# Reading the interface between a minibinder and a DUF4288 protein

The starting design was a 94-residue minibinder set against a DUF4288 domain-containing protein from Bacillales.

Target sequence: MDNIFSVKYLLHSIKSADTIEYGDNEEVFEEVIVLVRDESKESAAKRVISQYEELTYENAAGGMTTWHFVQVLDCFELVAEIQGDIDFKEVYSRYILVGTGTTPDEVIRDYSLDK

Starting binder sequence: MAYDGKFAIQIEDSNGNEVYVVPEEYDEDEVLARVYDEDDELLAELIIDKKTKEVVKFENYAKEDEEYSKLVERIANNESPIVLILSLFDIYYN

Predicted starting complex, target first:
Amino acid sequence: MDNIFSVKYLLHSIKSADTIEYGDNEEVFEEVIVLVRDESKESAAKRVISQYEELTYENAAGGMTTWHFVQVLDCFELVAEIQGDIDFKEVYSRYILVGTGTTPDEVIRDYSLDK
Amino acid sequence: MAYDGKFAIQIEDSNGNEVYVVPEEYDEDEVLARVYDEDDELLAELIIDKKTKEVVKFENYAKEDEEYSKLVERIANNESPIVLILSLFDIYYN
């Protein structure tokens, strides 16, 4: 059971309805890549989903921001012999800024390899 | 550039096409990767700039096979997760 998978997943930043911020006309998503040691792609993806802890905090405008897990975008097996503690190691992330009203489905389509 | 042959990304698309993306030459600045089918036939070649994480050269050898041709073009797209993994592959590999 020593397969390594690259799992990319998508988060969506959701703000409370009572937040008022000047110039807030964009939606923010985040894509993240983690490495997972697992027996299969399916198990690796399920573990990423099950281990995610939703973050909620007070934003600069005095409202609340929650990072909601949208879904796994891609999971690929890495055919390699890699040593060491790499399970759930985050190796990449970036914010994705889109226009207000962009749906998660549109982002999923544009940021998944096989959609 | 040194290639040790111990790293590949296995990809299967929704049509059941299976390919392997192999970083074969690399240095501090670039990775040269090749895409092979299940029978080890060369489908594509790409060079990735490790700093920008962008494809700077791409050759599609699979143009007569529509499904493979589309797959390698998606793999070589700058938005592709494969390009990201390749640009960072030496971090994964001791």

Every structure here, and every gain, loss or lack of change in binding, was estimated by computation rather than measured.

The binder sat on the target mainly through its first strand and second helix. In the strand, A8 and Q10 made backbone hydrogen bonds with target V79 and E77, while I9 and I11 rested on target F76. The helix laid P81, I82, L84 and Y92 across a largely hydrophobic surface that included target I33, L35, F76 and L78. Binder R74, in the first helix, reached target L113.

Each design below was made from, and compared with, the best one up to that point, called the working design.

## The two ends of the second helix

Design 1 combined K6→L, S80→Y and P81→Q, and predicted binding stayed about the same. Binder positions 6 and 80 only grazed the target before and after. Q81 kept the proline's contact with target F76 but not those with D74 and L113. The whole binder also shifted, trading some contacts for others, so the edits were hard to judge separately. None was kept.

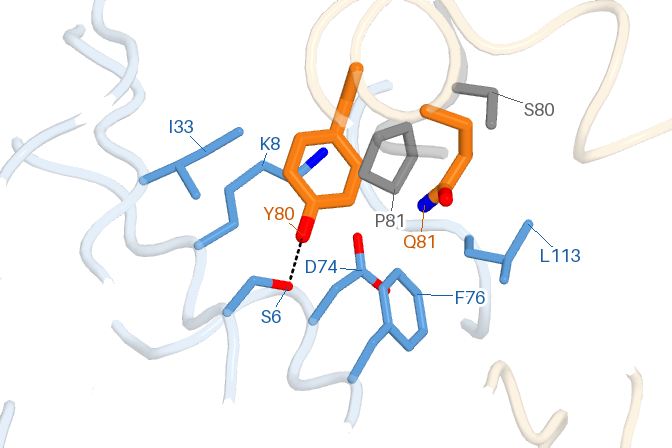
Binder edits P81→Q and S80→Y, with old side chains in gray, new ones in orange, and target residues including K8, F76 and L113 in blue. Throughout, dashed lines are the polar contacts of just the one model drawn; some don't hold up in repeat predictions, and the text doesn't count them.

Design 2, Y93→L, made little difference to predicted binding. The tyrosine had only brushed target A80 and E81, and the leucine found no lasting contact, so there was probably little to lose. Y93 stayed.

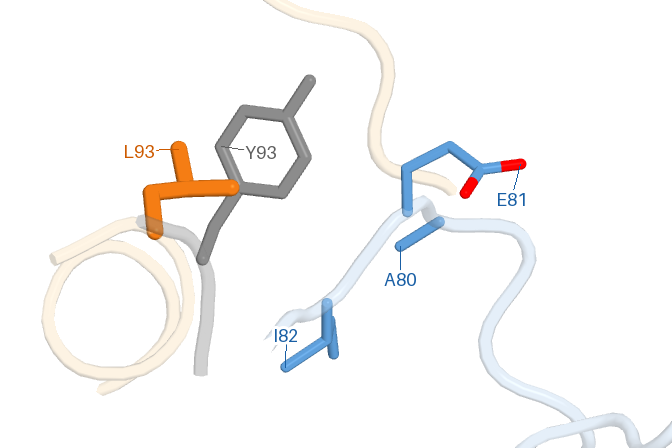
Binder Y93→L beside target A80, E81 and I82.

## The paired strands

With A8→M in design 3, predicted binding was essentially unchanged. The backbone hydrogen bond to target V79 persisted, and the methionine added side-chain packing against the same residue. That extra contact brought no evident benefit, and alanine remained.

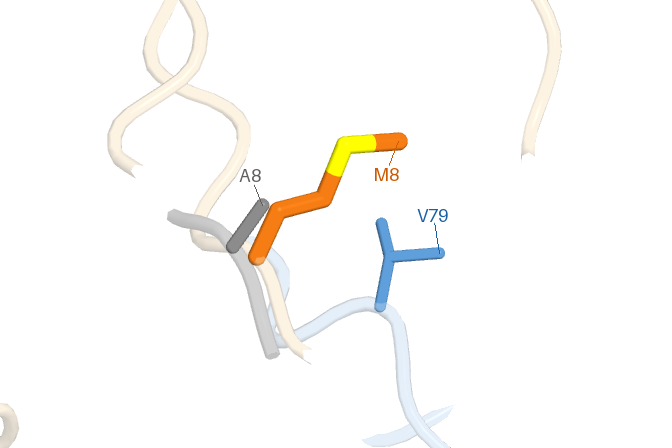
Binder A8→M beside target V79.

Design 4 carried Q10→K, and predicted binding became much stronger. The lysine preserved the backbone hydrogen bond to target E77, and it also lay against that glutamate and formed a salt bridge with it. Placing a positive charge beside an acidic residue plausibly helped, although contacts moved elsewhere too: binder E12 paired with target K41, I11 reached target L113, and Y20 met target V79, while some packing on target F76 and L78 was lost. This became the working design.

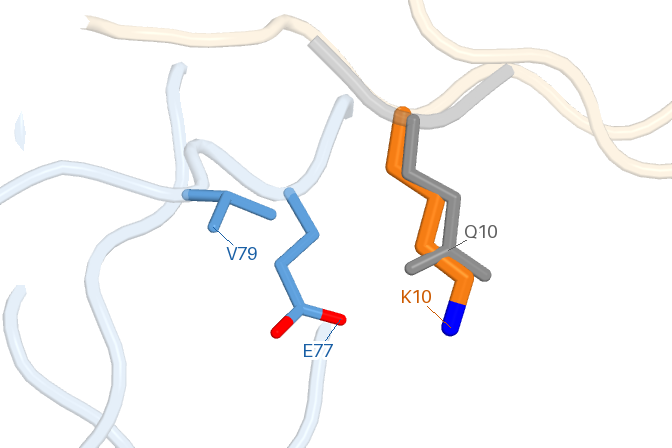
Binder Q10→K with target E77 and V79.

## Around target F76 and K41

In design 5, P81→F strengthened predicted binding. The proline by now hardly reached target F76, whereas the phenylalanine packed against it, suggesting that a large aromatic ring covered this hydrophobic spot better. Binder S14 also gained a hydrogen bond to target D114, and S80 and I91 gained packing. The K10 salt bridge dropped out, a reason not to lean too heavily on any one modelled contact. F81 was carried forward with K10.

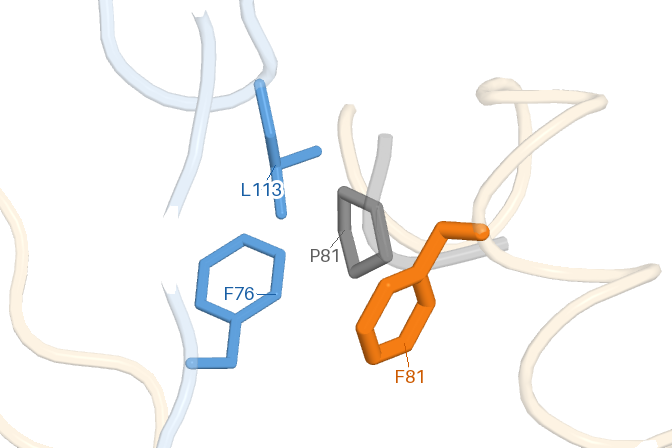
Binder P81→F with target F76 and L113.

Design 6, E12→V, left predicted binding about where it had been. Valine could not replace the glutamate's salt bridge to target K41 and scarcely touched the target. The ion pair apparently contributed little, as often happens when water competes for the charges. The edit was not adopted.

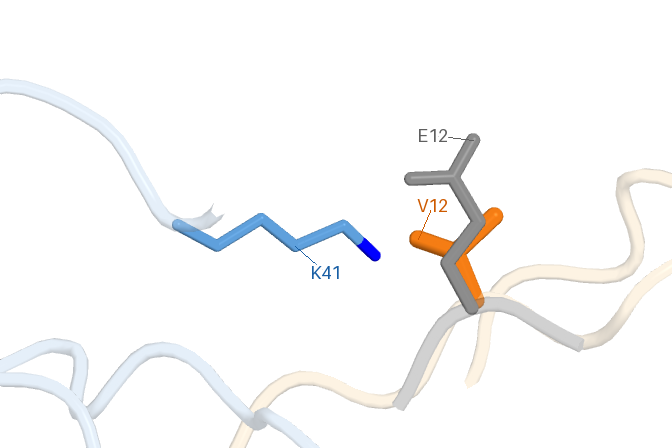
Binder E12→V near target K41.

## Target V79 and the surface around V91

Design 7 introduced A8→W, which weakened predicted binding. Like methionine earlier, tryptophan kept the backbone bond and packed against target V79. This time, however, binder Y3 and Y20 lost their hold on V79, and I9 lost target L78 as F7 gained it. The rigid, bulky ring may have displaced its neighbours where a flexible methionine could fit. A8 was retained.

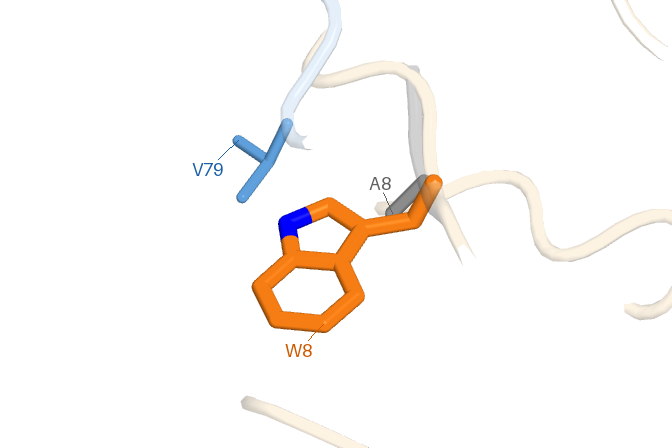
Binder A8→W beside target V79.

After I91→L in design 8, predicted binding was much the same. Isoleucine had touched target I82 and K89, and leucine kept only K89, which suggested that the I82 contact was dispensable. The working design did not change.

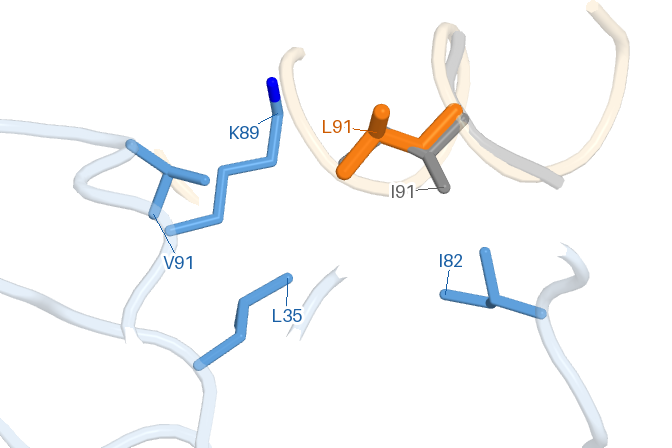
Binder I91→L among target L35, I82, K89 and V91.

Design 9 brought together Y3→L, F81→M and S87→I, and predicted binding was weaker. L3 gave up the tyrosine's contact with target V79, while M81 and I87 still met target F76 and V91, respectively. Binder L84 also came away from target I33. Losing the ring at position 81 may have mattered, but no single edit could be blamed, and all three were dropped.

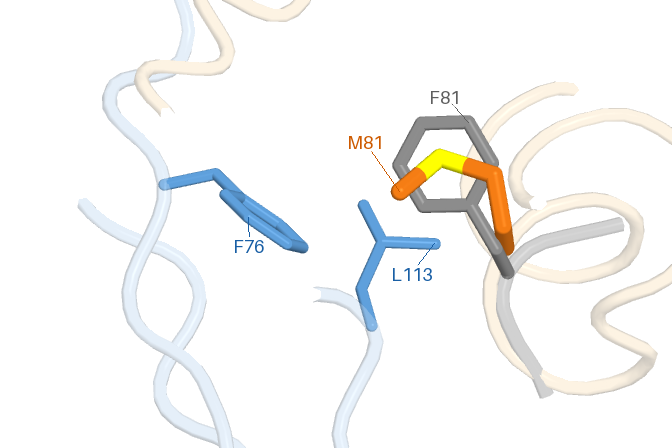
Binder F81→M with target F76 and L113.

## The first strand near the target's tail

The edit in design 10, I11→M, had no clear effect on predicted binding. Methionine covered target F76 and L113 as isoleucine had, so either hydrophobic chain seemed adequate. The binder's K10 salt bridge returned while that of E12 disappeared. I11 stayed in place.

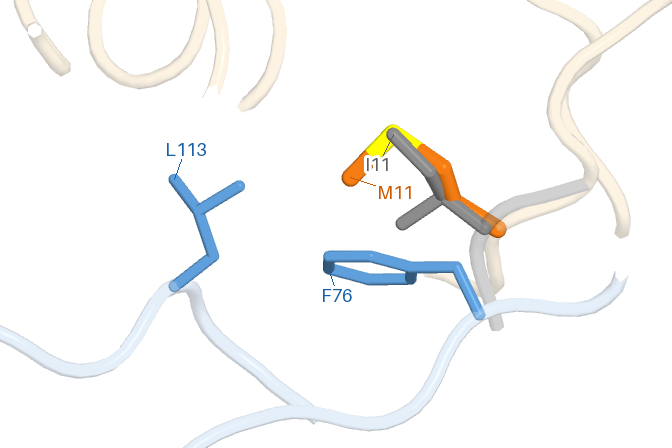
Binder I11→M with target F76 and L113.

Design 11 reversed a charge with E12→K, and predicted binding held roughly level. The salt bridge to target K41 gave way to a glancing contact. Together with the valine result, this argued that position 12 did not need to be acidic, though the working design kept E12.

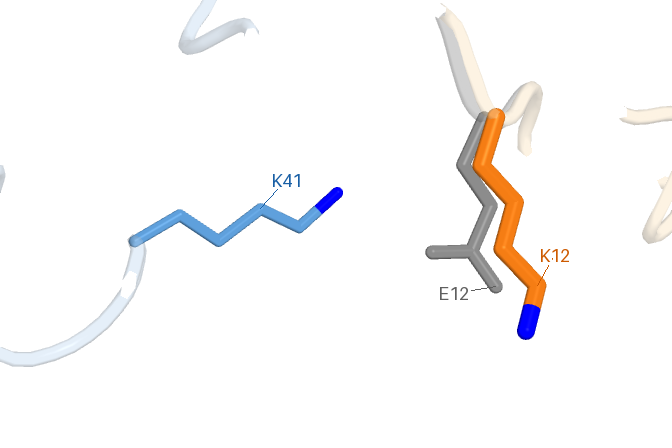
Binder E12→K near target K41.

For design 12, D13→S, predicted binding was again similar. Both aspartate and serine lay at the very edge of contact with target D114, probably too far away for removing a like charge to matter. The edit was set aside.

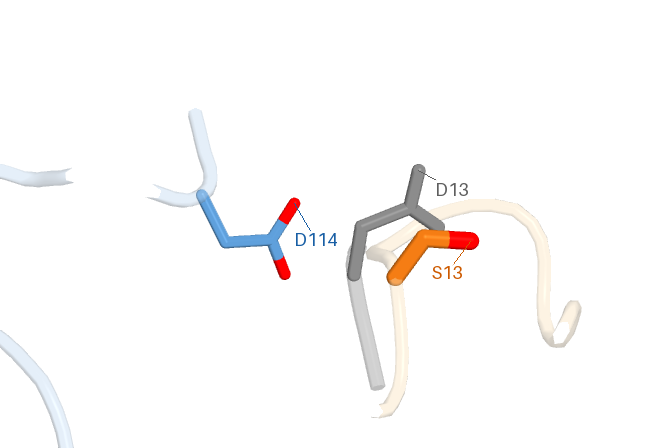
Binder D13→S near target D114.

## The second helix and nearby loops

Design 13 made the edit V83→L, and predicted binding was much weaker. Both side chains packed against target Y92, and no contact was lost elsewhere, so the contacts did not explain the result. One possibility was that the space suited a compact valine but not the longer leucine. V83 was kept.

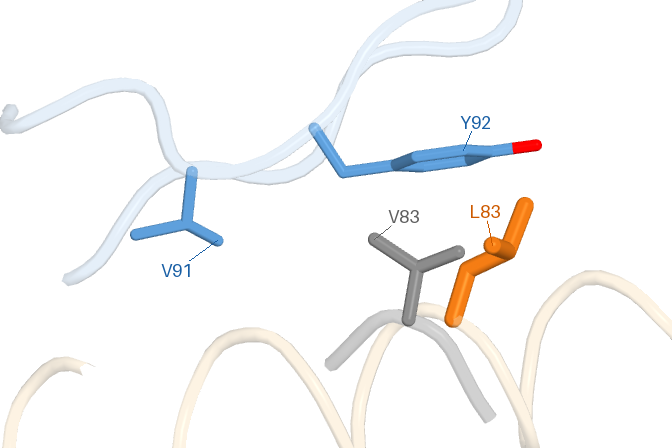
Binder V83→L with target V91 and Y92.

With N78→E, design 14 had weaker predicted binding. The loop asparagine had rested on target L113. The glutamate instead formed a salt bridge with target K8, which brought it close to the negatively charged target E31, and binder I11 and I75 lost their contacts with L113 as well. Repulsion and lost packing probably outweighed the new ion pair, and N78 stayed.

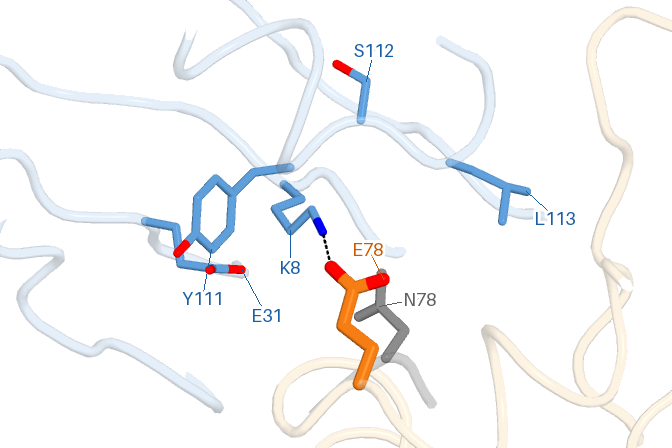
Binder N78→E with target residues including K8, E31 and L113.

Design 15 combined F7→L, K53→E and I91→L, and predicted binding was stronger. L7 lay against target A80 as phenylalanine had, position 53 made no stable contact in either form, and L91 kept target K89 while losing I82. These contacts offered no clear explanation. Since I91→L alone had been neutral, the gain presumably involved one or both of the other edits, or the combination. All three entered the working design.

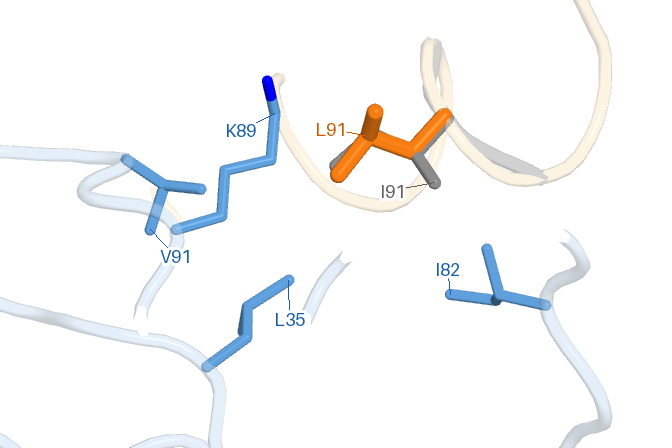
Binder I91→L with target L35, I82, K89 and V91.

## Packing against target V79, L113 and L78

In design 16, Y20→F left predicted binding practically unaltered. Either ring packed against target V79, so the tyrosine hydroxyl appeared to add little. Y20 remained.

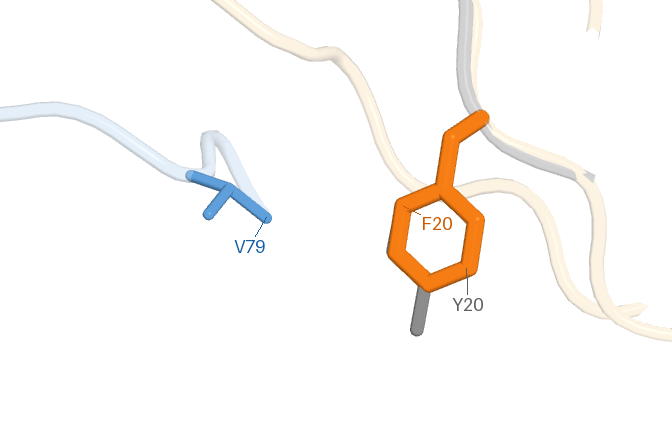
Binder Y20→F beside target V79.

Design 17 carried Y3→W, I11→Y and R74→T, which together weakened predicted binding. Position 3 still only skimmed target V79, and Y11 still covered target F76 and L113. T74 touched L113 but lacked the arginine's hydrogen bond to its backbone, and binder I75 lost contact with it. A looser grip on the target's tail was a plausible cause, though the edits were not separated. None was carried forward.

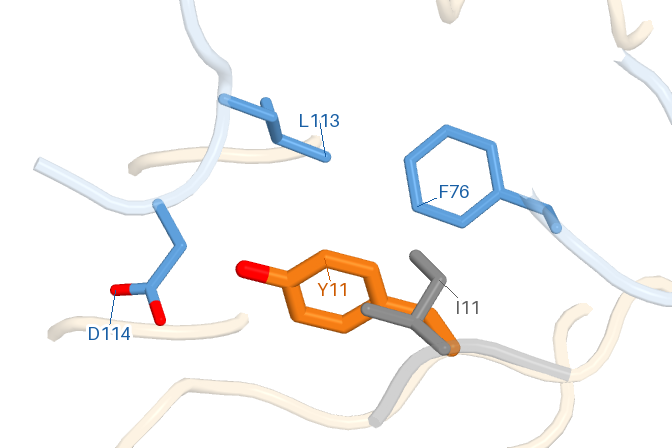
Binder I11→Y with target F76, L113 and D114.

Design 18, L88→F, roughly matched the working design in predicted binding. Leucine had packed against target L35 and L78, whereas phenylalanine kept L78 and exchanged L35 for target A80 and I82. One set of hydrophobic contacts seemed to substitute for the other, and L88 was retained.

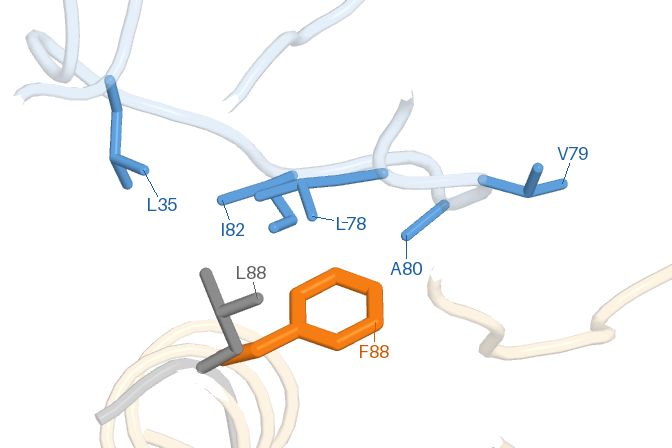
Binder L88→F among target L35, L78, V79, A80 and I82.

## Beside target K8

With S80→D in design 19, predicted binding became much weaker. Serine had made a hydrogen bond to target K8 and rested on target Y92. Aspartate formed salt bridges with target K8 and R94 but also sat near target E31. It touched target L113, while binder I75 and N78 lost their packing there. Because an uncharged tyrosine had been tolerated among the edits of design 1, the likelier problem was the negative charge, not simply the loss of serine. The edit was discarded.

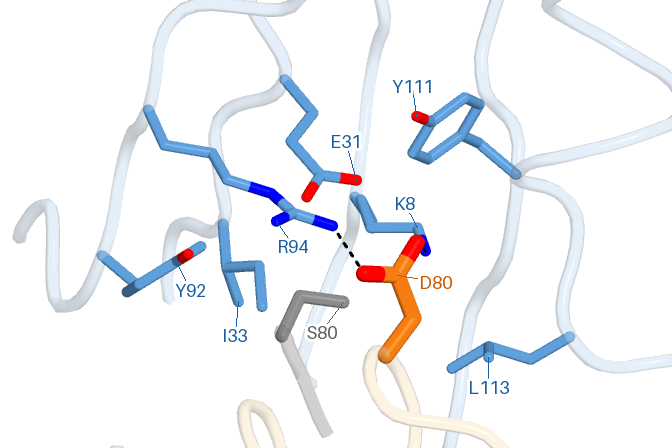
Binder S80→D with target residues including K8, E31, Y92, R94 and L113.

## The interface as a whole

The best design overall was design 15, carrying F7→L, Q10→K, K53→E, P81→F and I91→L. Its predicted binding was much stronger than that of the start, and its interface was modelled with confidence.

Final binder sequence: MAYDGKLAIKIEDSNGNEVYVVPEEYDEDEVLARVYDEDDELLAELIIDKKTEEVVKFENYAKEDEEYSKLVERIANNESFIVLILSLFDLYYN

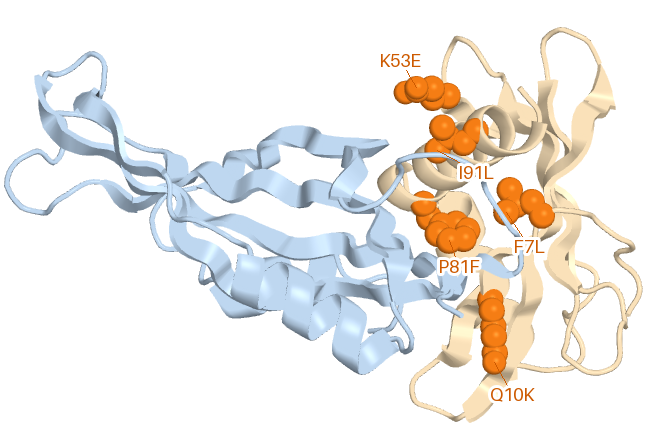
The final complex, with the target in pale blue, the binder in pale orange, and side chains that differ from the start as orange spheres.

The predictions favored a binder strand paired through positions 8 and 10 with target V79 and E77, with hydrophobic side chains at 9 and 11 covering target F76, L78 and L113. The clearest individual preferences were for lysine at binder position 10, beside target E77, and phenylalanine at 81, against target F76. Along the helix, the predictions favored valine at 83 and an uncharged residue at 80, with leucines at 84 and 88 covering the target's sheet. Binder R74, I75 and N78 held target L113, and several designs with weaker predicted binding disturbed that group. Binder positions 12, 13, 20 and 93 tolerated the substitutions tried.

The changes to avoid, by these predictions, were tryptophan at binder position 8, leucine at 83, and acidic residues at 78 or 80. Target K8 offered those acids a salt bridge, but target E31 lay close by, and in both cases predicted binding weakened despite the new ion pairs.